Side-chain replacements in a minibinder against a Piscirickettsia tRNA pseudouridine synthase C family protein

The target was a tRNA pseudouridine synthase C family protein from Piscirickettsia, or possibly one domain of it, with the sequence: MNQTTCIAIASLLQELEKTLREQRLWEAEAPCKSALLSQEPFCVDTLHFSQWVQWIFLPRMKVIIAAGEDLPLAPGIAPMAEAGLKAQGVRGQEIIRIFKQFDQLLA

The starting design was a 75-residue minibinder: RVSLERLRELFRRFRRLVRFVRLLQGSGESWEERLFELFVEFVREVVGEDADGPVSREEFEELVREHGPVYAENQ

Modelled complex:
Amino acid sequence: MNQTTCIAIASLLQELEKTLREQRLWEAEAPCKSALLSQEPFCVDTLHFSQWVQWIFLPRMKVIIAAGEDLPLAPGIAPMAEAGLKAQGVRGQEIIRIFKQFDQLLA
Amino acid sequence: RVSLERLRELFRRFRRLVRFVRLLQGSGESWEERLFELFVEFVREVVGEDADGPVSREEFEELVREHGPVYAENQ
Repeated sequence: MNQTTCIAIASLLQELEKTLREQRLWEAEAPCKSALLSQEPFCVDTLHFSQWVQWIFLPRMKVIIAAGEDLPLAPGIAPMAEAGLKAQGVRGQEIIRIFKQFDQLLA
Repeated sequence: RVSLERLRELFRRFRRLVRFVRLLQGSGESWEERLFELFVEFVREVVGEDADGPVSREEFEELVREHGPVYAENQ
């Protein structure tokens, strides 16, 4: 993955954390280890979508970009963010916008 | 109801999404039932329809037969 893309992704990750904090979705205490090791996509059985973002997506993405690893193209996360936040009962328009930008960077 | 041609396009996009999520979480051996439900949600959000059942399980299984399992990628 080239450096310009890595920088842009890092900026989006920072913006995502800021938005989770502003919307009072950022948690101080991690879920239990078994919840984080869910065998379901998006840990849907153990985590709310915003928890998956905070405790799985953000830490893992930071490792990936720091290592310079390649990412799958056009992942299409934004539709799933919309579905997950809706199920959580959260109006996450700014979060969804950030994921749309993320999907576009990897187009 | 979404056309089969549109469903094929959406299914290919969905496969990339699942590959991405597996990269973040690791593999889940029992994802098959969840993947159908996720695909239904994916189609609903992309197409913007509120209709119940935009994809039948039979249609999903046909897409899997045509393209290979959702979670099977770089083999």

The site combined helical target residues, including Trp52, Phe57, Ile64, Ile77, Met80 and Phe102, with loops spanning Ser38 to Asp45 and Asp70 to Gly76. The binder's first helix laid Leu17, Phe20 and Leu24 on this largely nonpolar surface and formed hydrogen bonds through Gln25. Its second helix reached from target Glu40 to Lys86.

All structures and binding effects described here were computed, and none was measured. Each variant was built on and compared with the working design, the best sequence up to that point.

1. L35Y was predicted to improve binding and became the working design. Neither leucine nor tyrosine held a steady target contact at this second-helix position, so the contacts did not explain the gain.

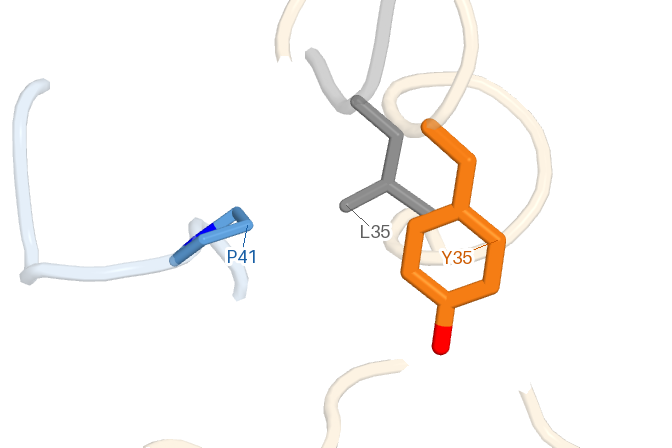
L35Y beside target Pro41, with the old side chain gray, the new one orange and the target blue. Throughout, dashed lines are the polar contacts of just the one model drawn; some don't hold up in repeat predictions, and the text doesn't count them.

2. L23F left predicted affinity about the same and was not kept. Binder Leu23 had rested against target Ile64 and hydrogen-bonded through its backbone to Arg60. Phenylalanine lacked that bond but also reached target Leu71 and Pro72, while binder Phe20 lost contact with target Met61. The gains and losses may have cancelled.

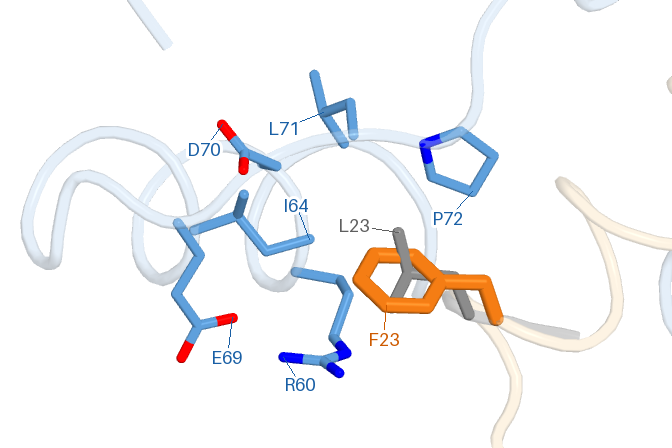
L23F with target Arg60, Ile64, Leu71 and Pro72.

3. L17P + F42R came out far behind in the prediction, and the binder could not be placed reliably. Its Leu17 had covered target Pro75, Ile77 and Met80, and its Phe42 had also met Met80. Proline probably disrupted the first helix, and arginine put a charge where a nonpolar contact had been. Either could have been responsible.

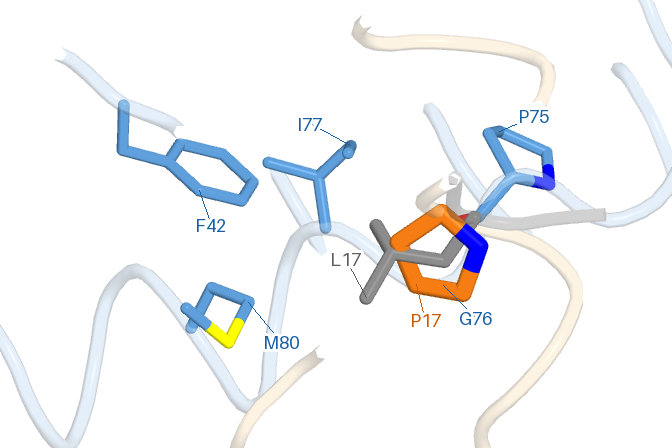
L17P with target Phe42, Pro75, Ile77 and Met80.

4. With F20W + V21W, predicted affinity was lower. Binder Trp20 gained target Leu106 and a hydrogen bond to the Pro72 backbone, but gave up phenylalanine's contacts with Phe57 and Ile77. Binder residue 21 shifted from target Phe42 to Glu40 and Pro41. Nearby binder Leu17 lost target Pro75, Ile77 and Met80, suggesting that the added bulk changed how the helix sat.

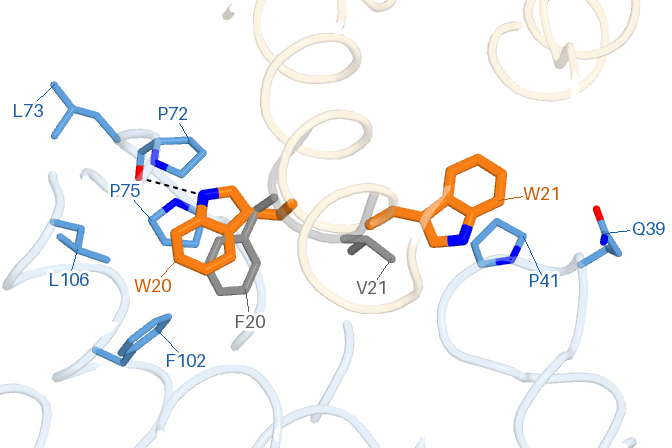
F20W + V21W with target Pro41, Pro72, Pro75, Phe102 and Leu106.

5. Q25I was predicted to impair binding. Binder Gln25 had hydrogen-bonded to target Trp52 and to the backbone of Glu40 and Phe42, while lying against Cys43. Isoleucine, whose side chain cannot form such bonds, only grazed target Ile56. As a lone replacement, it pointed directly to the value of the glutamine amide beside this loop.

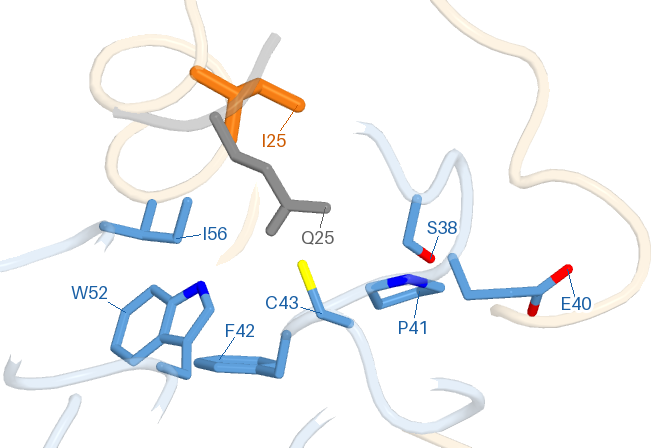
Q25I with target Glu40, Phe42, Cys43, Trp52 and Ile56.

6. V21E + L23G + E41Q + E45W made the modelled interaction much weaker, with no dependable bound arrangement. The variant placed a charge where binder Val21 had met target Phe42, removed the leucine lying on target Ile64, and eliminated the carboxylate paired with target Lys86. Glycine may also have loosened the helix. Binder Glu41 had been peripheral, but the individual effects could not be separated.

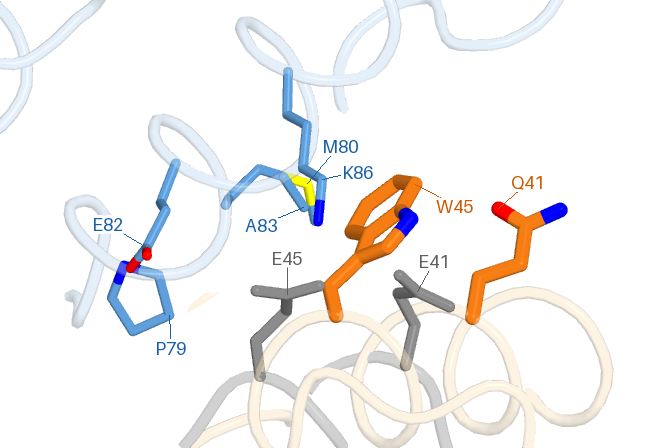
E45W and E41Q with target Pro79, Met80, Glu82, Ala83 and Lys86.

7. Q25W + R34K was predicted to diminish binding greatly. Binder Lys34 preserved arginine's salt bridge to target Glu40 and its packing against Glu40 and Pro41. Binder Trp25, in contrast, lay against target Gln39 and Glu40 without any of glutamine's hydrogen bonds. Position 25 was thus the likelier cause, although neither replacement was tested alone.

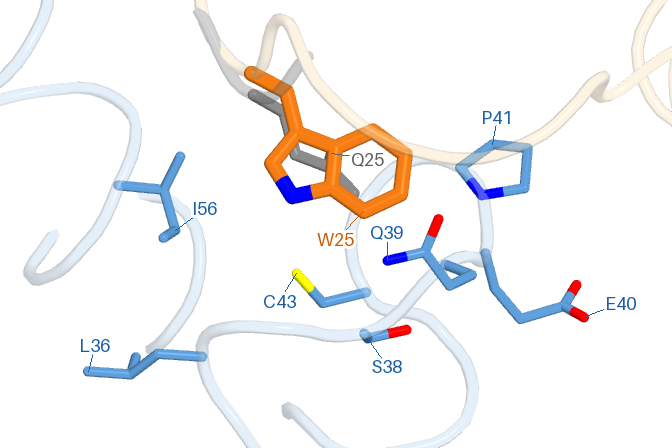
Q25W with target Gln39, Glu40, Pro41 and Cys43.

8. For R34H + F42Q, predicted affinity was much lower. Binder His34 stayed against target Glu40 and Pro41, but offered a hydrogen bond in place of the salt bridge. Binder Gln42 scarcely reached target Met80, which phenylalanine had covered, and the bridge from binder Glu45 to target Lys86 also disappeared. The second helix appeared to lose both charge pairing and nonpolar support.

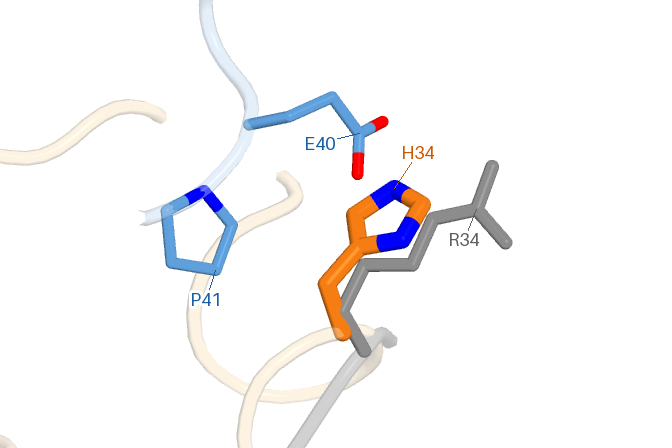
R34H with target Glu40 and Pro41.

9. F20Y + V21Y + Q25L + E29L fell far behind in the prediction, and its position on the target was uncertain. Binder Phe20 had sat among nonpolar target residues such as Phe57, Ile77 and Phe102, where an added hydroxyl might lack a partner. The variant also enlarged binder Val21, removed the Gln25 amide and replaced Glu29, whose backbone had bonded to target Gln39. No single cause could be assigned.

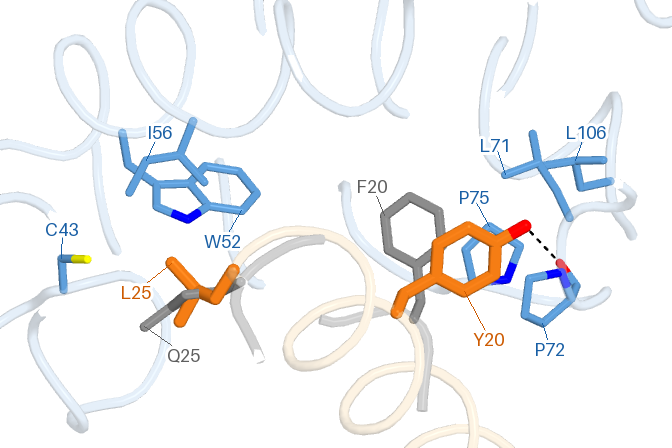
F20Y and Q25L with target Cys43, Trp52, Leu71, Pro72 and Pro75.

10. The modelled interaction got weaker with L17F + W31F. Binder Phe17 retained leucine's contacts with target Pro75, Ile77 and Met80 and added target Phe42. In the binder's loop, Phe31 still lay against target Glu40 and Pro41, but lacked tryptophan's hydrogen bond to the Gln39 backbone. That loss or a poorer fit of the larger ring at position 17 may have outweighed the extra contact.

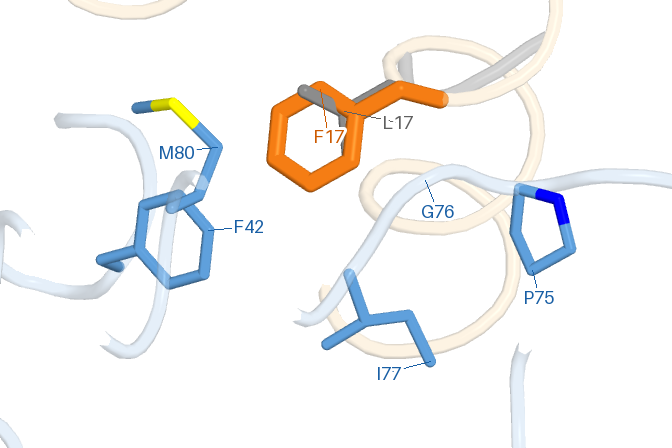
L17F with target Phe42, Pro75, Ile77 and Met80.

11. Q25L + W31L lowered predicted affinity. Binder Leu25 made only glancing contacts around target Glu40, Cys43 and Trp52, and binder Leu31 kept none of tryptophan's hold on target Gln39, Glu40 and Pro41. New contacts from binder Leu17 and Leu24 did not compensate. As in variant 5, an aliphatic side chain seemed a poor substitute for the amide at position 25.

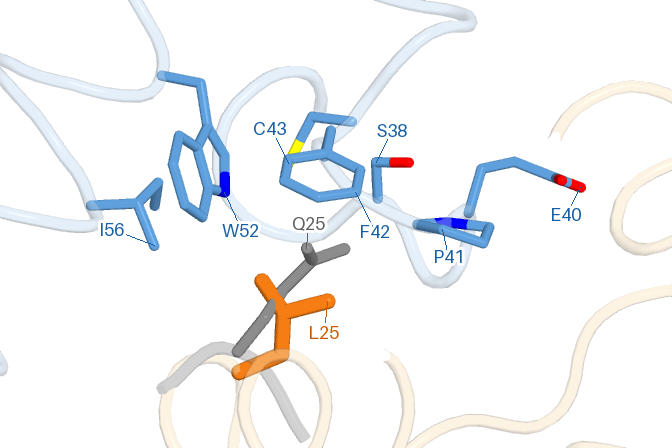
Q25L with target Ser38, Glu40, Cys43, Trp52 and Ile56.

12. L24K alone was predicted to impair binding severely and gave no trustworthy model of the complex. Binder Leu24 had nestled among target Trp52, Phe57, Arg60 and Met61. Lysine would have brought a positive charge into this mostly hydrophobic patch, next to an arginine, which probably accounted for the size of the loss.

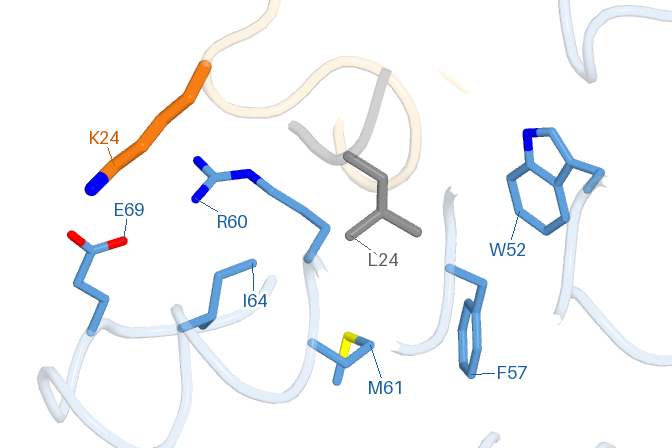
L24K laid onto the earlier design's pose, with target Trp52, Phe57, Arg60 and Met61.

13. V2R + W31R + G53R + V64L came out ahead in the prediction and became the working design. None of the new side chains steadily contacted the target, and tryptophan's contacts with target Gln39, Glu40 and Pro41 were given up. Elsewhere, binder Leu17 gained target Phe42 and binder Val21 gained target Pro41 and Trp52, while binder Arg34 lost its packing against target Glu40. The benefit may have come indirectly from a better-seated first helix, but no one replacement could be credited. Trp31 was evidently dispensable in this combination.

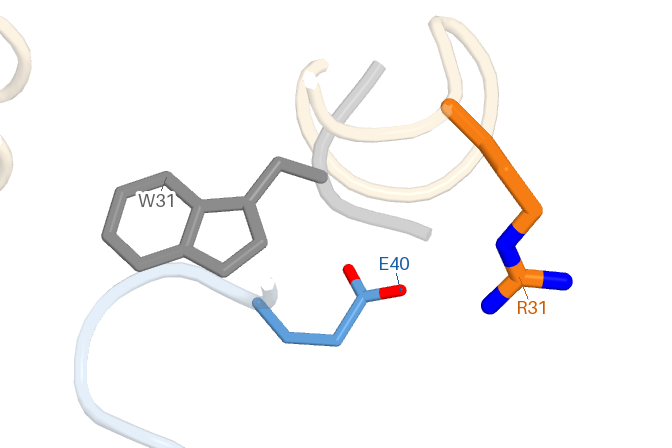
W31R near target Glu40, with the old binder laid onto the new pose.

14. L23F + E29S was predicted to boost binding, and both replacements were carried forward. Binder Phe23 added target Leu71 to leucine's contacts with Ile64 and Pro72, whereas Ser29, like the glutamate before it, only brushed target Gln39. Binder Arg22 gained target Pro41, although Phe20, Val21 and Tyr35 of the binder shed some packing. Because L23F had been neutral in variant 2, the gain could have reflected the serine, the changed background or a combination.

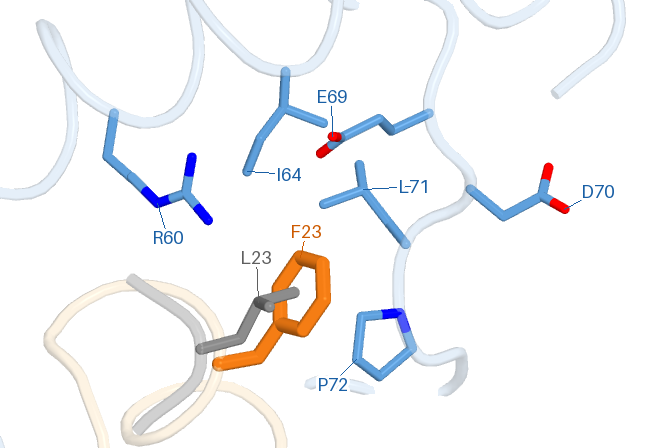
L23F with target Ile64, Asp70, Leu71 and Pro72.

15. Predicted affinity dropped sharply with R19G + R22M + Q25L + F42L, and the binding geometry was unresolved. The variant removed the side chains through which binder Arg22 had bonded to the target Gln39 backbone, and binder Gln25 to the same loop and Trp52. It also shrank the residue covering target Pro79 and Met80. Binder Arg19 had made no steady contact, but glycine there may have destabilized the helix.

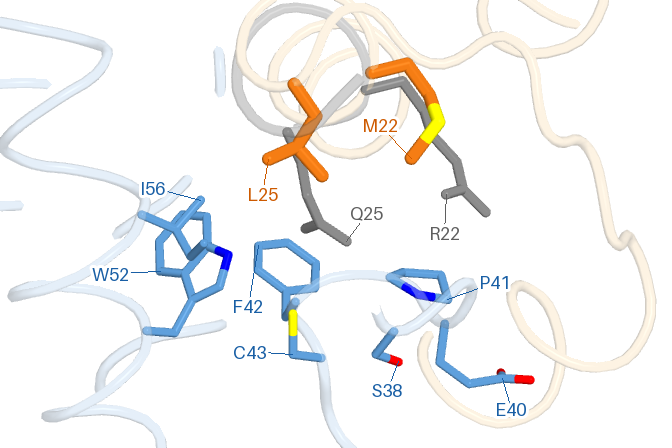
Q25L and R22M with target Glu40, Pro41, Phe42 and Trp52.

16. R16V + S29L was predicted to diminish binding. Binder Val16 settled against target Pro75, which arginine had only skimmed, and Leu29 remained marginal to target Gln39. However, binder Leu17 and Phe20 both lost target Pro75, and Phe20 also left target Leu71 while gaining Phe57 and Ala74. The new valine contact may have come at the expense of more useful packing.

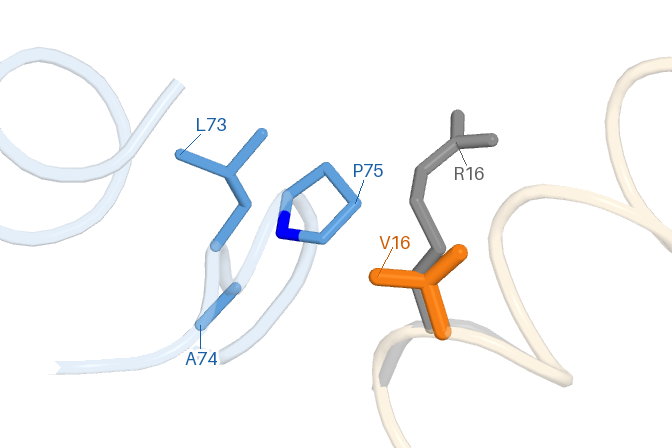
R16V with target Leu73, Ala74 and Pro75.

17. R16W + S29H weakened the modelled interaction. Despite its size, binder Trp16 touched target Leu73 and Ala74 only lightly, as arginine had, and His29 lost serine's faint contact with target Gln39. Binder Phe20 and Phe23 both lost target Leu71, which may have mattered more than the return of binder Val21 to target Trp52.

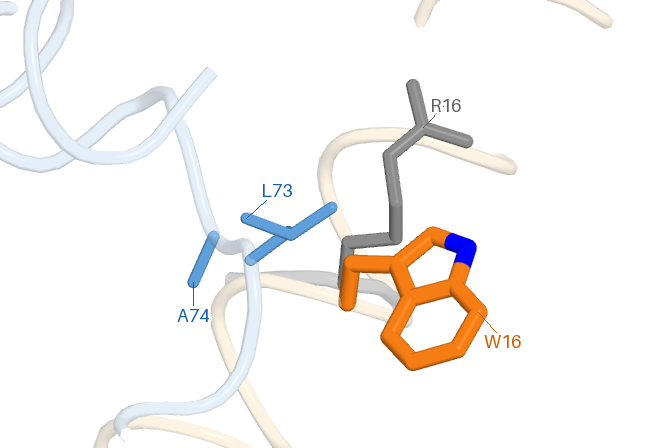
R16W with target Leu73 and Ala74.

18. R31W + E45R came out far behind in the prediction. Binder Trp31 recovered its contacts with target Gln39, Glu40 and Pro41, but binder Arg22 and Ser30 lost hydrogen bonds to that loop. Binder Arg45 still lay against target Pro79, Glu82 and Ala83, yet faced Lys86 with a like charge where glutamate had formed a salt bridge. The charge reversal was a plausible cause, though it was not isolated from the loop changes.

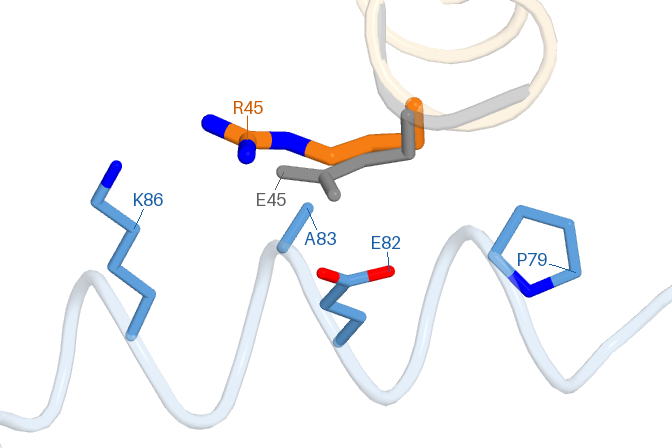
E45R with target Pro79, Glu82, Ala83 and Lys86.

The best design overall was variant 14, which carried V2R + L23F + E29S + W31R + L35Y + G53R + V64L. Its predicted binding was far better than that of the starting design, and its interface was modelled with confidence. Its sequence was: RRSLERLRELFRRFRRLVRFVRFLQGSGSSREERYFELFVEFVREVVGEDADRPVSREEFEELLREHGPVYAENQ

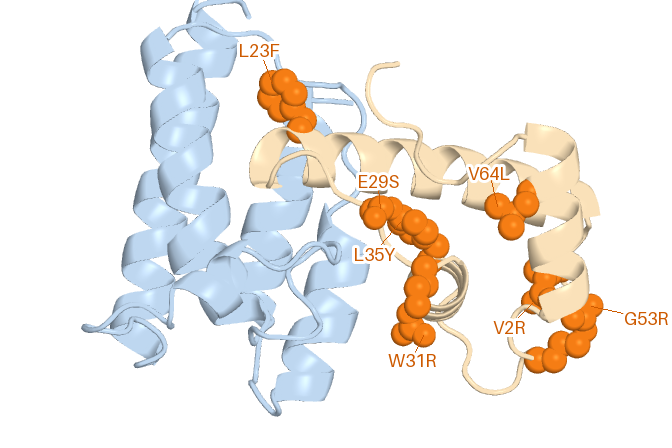
The final complex, with the target pale blue, the binder pale orange and the side chains that differ from the start as orange spheres.

Overall, the predictions favored a nonpolar face on the binder's first helix: Leu17 against target Pro75, Ile77 and Met80, Phe20 against target Leu71, Pro72 and Phe102, and Leu24 against target Trp52 and Phe57. A compact valine suited position 21, and position 23 accepted leucine or phenylalanine. Beside this face they favored glutamine at position 25, bonded to the target's loop backbone and Trp52; every variant that replaced it fell behind. On the second helix they favored Arg34 paired with target Glu40, Phe42 over target Pro79 and Met80, and Glu45 paired with target Lys86, although this evidence came only from combined replacements.

The clearest things to avoid, according to the predictions, were a positive charge at binder position 24 and a hydrophobic residue at 25. Variants with proline or glycine in the first helix, larger aromatics at 17, 20 or 21, hydrophobic replacements at 16, polar residues at 42 or arginine at 45 were also disfavored, always alongside other changes. The predicted gains came from replacements at the rim of the interface or away from it, with the central side chains left in place.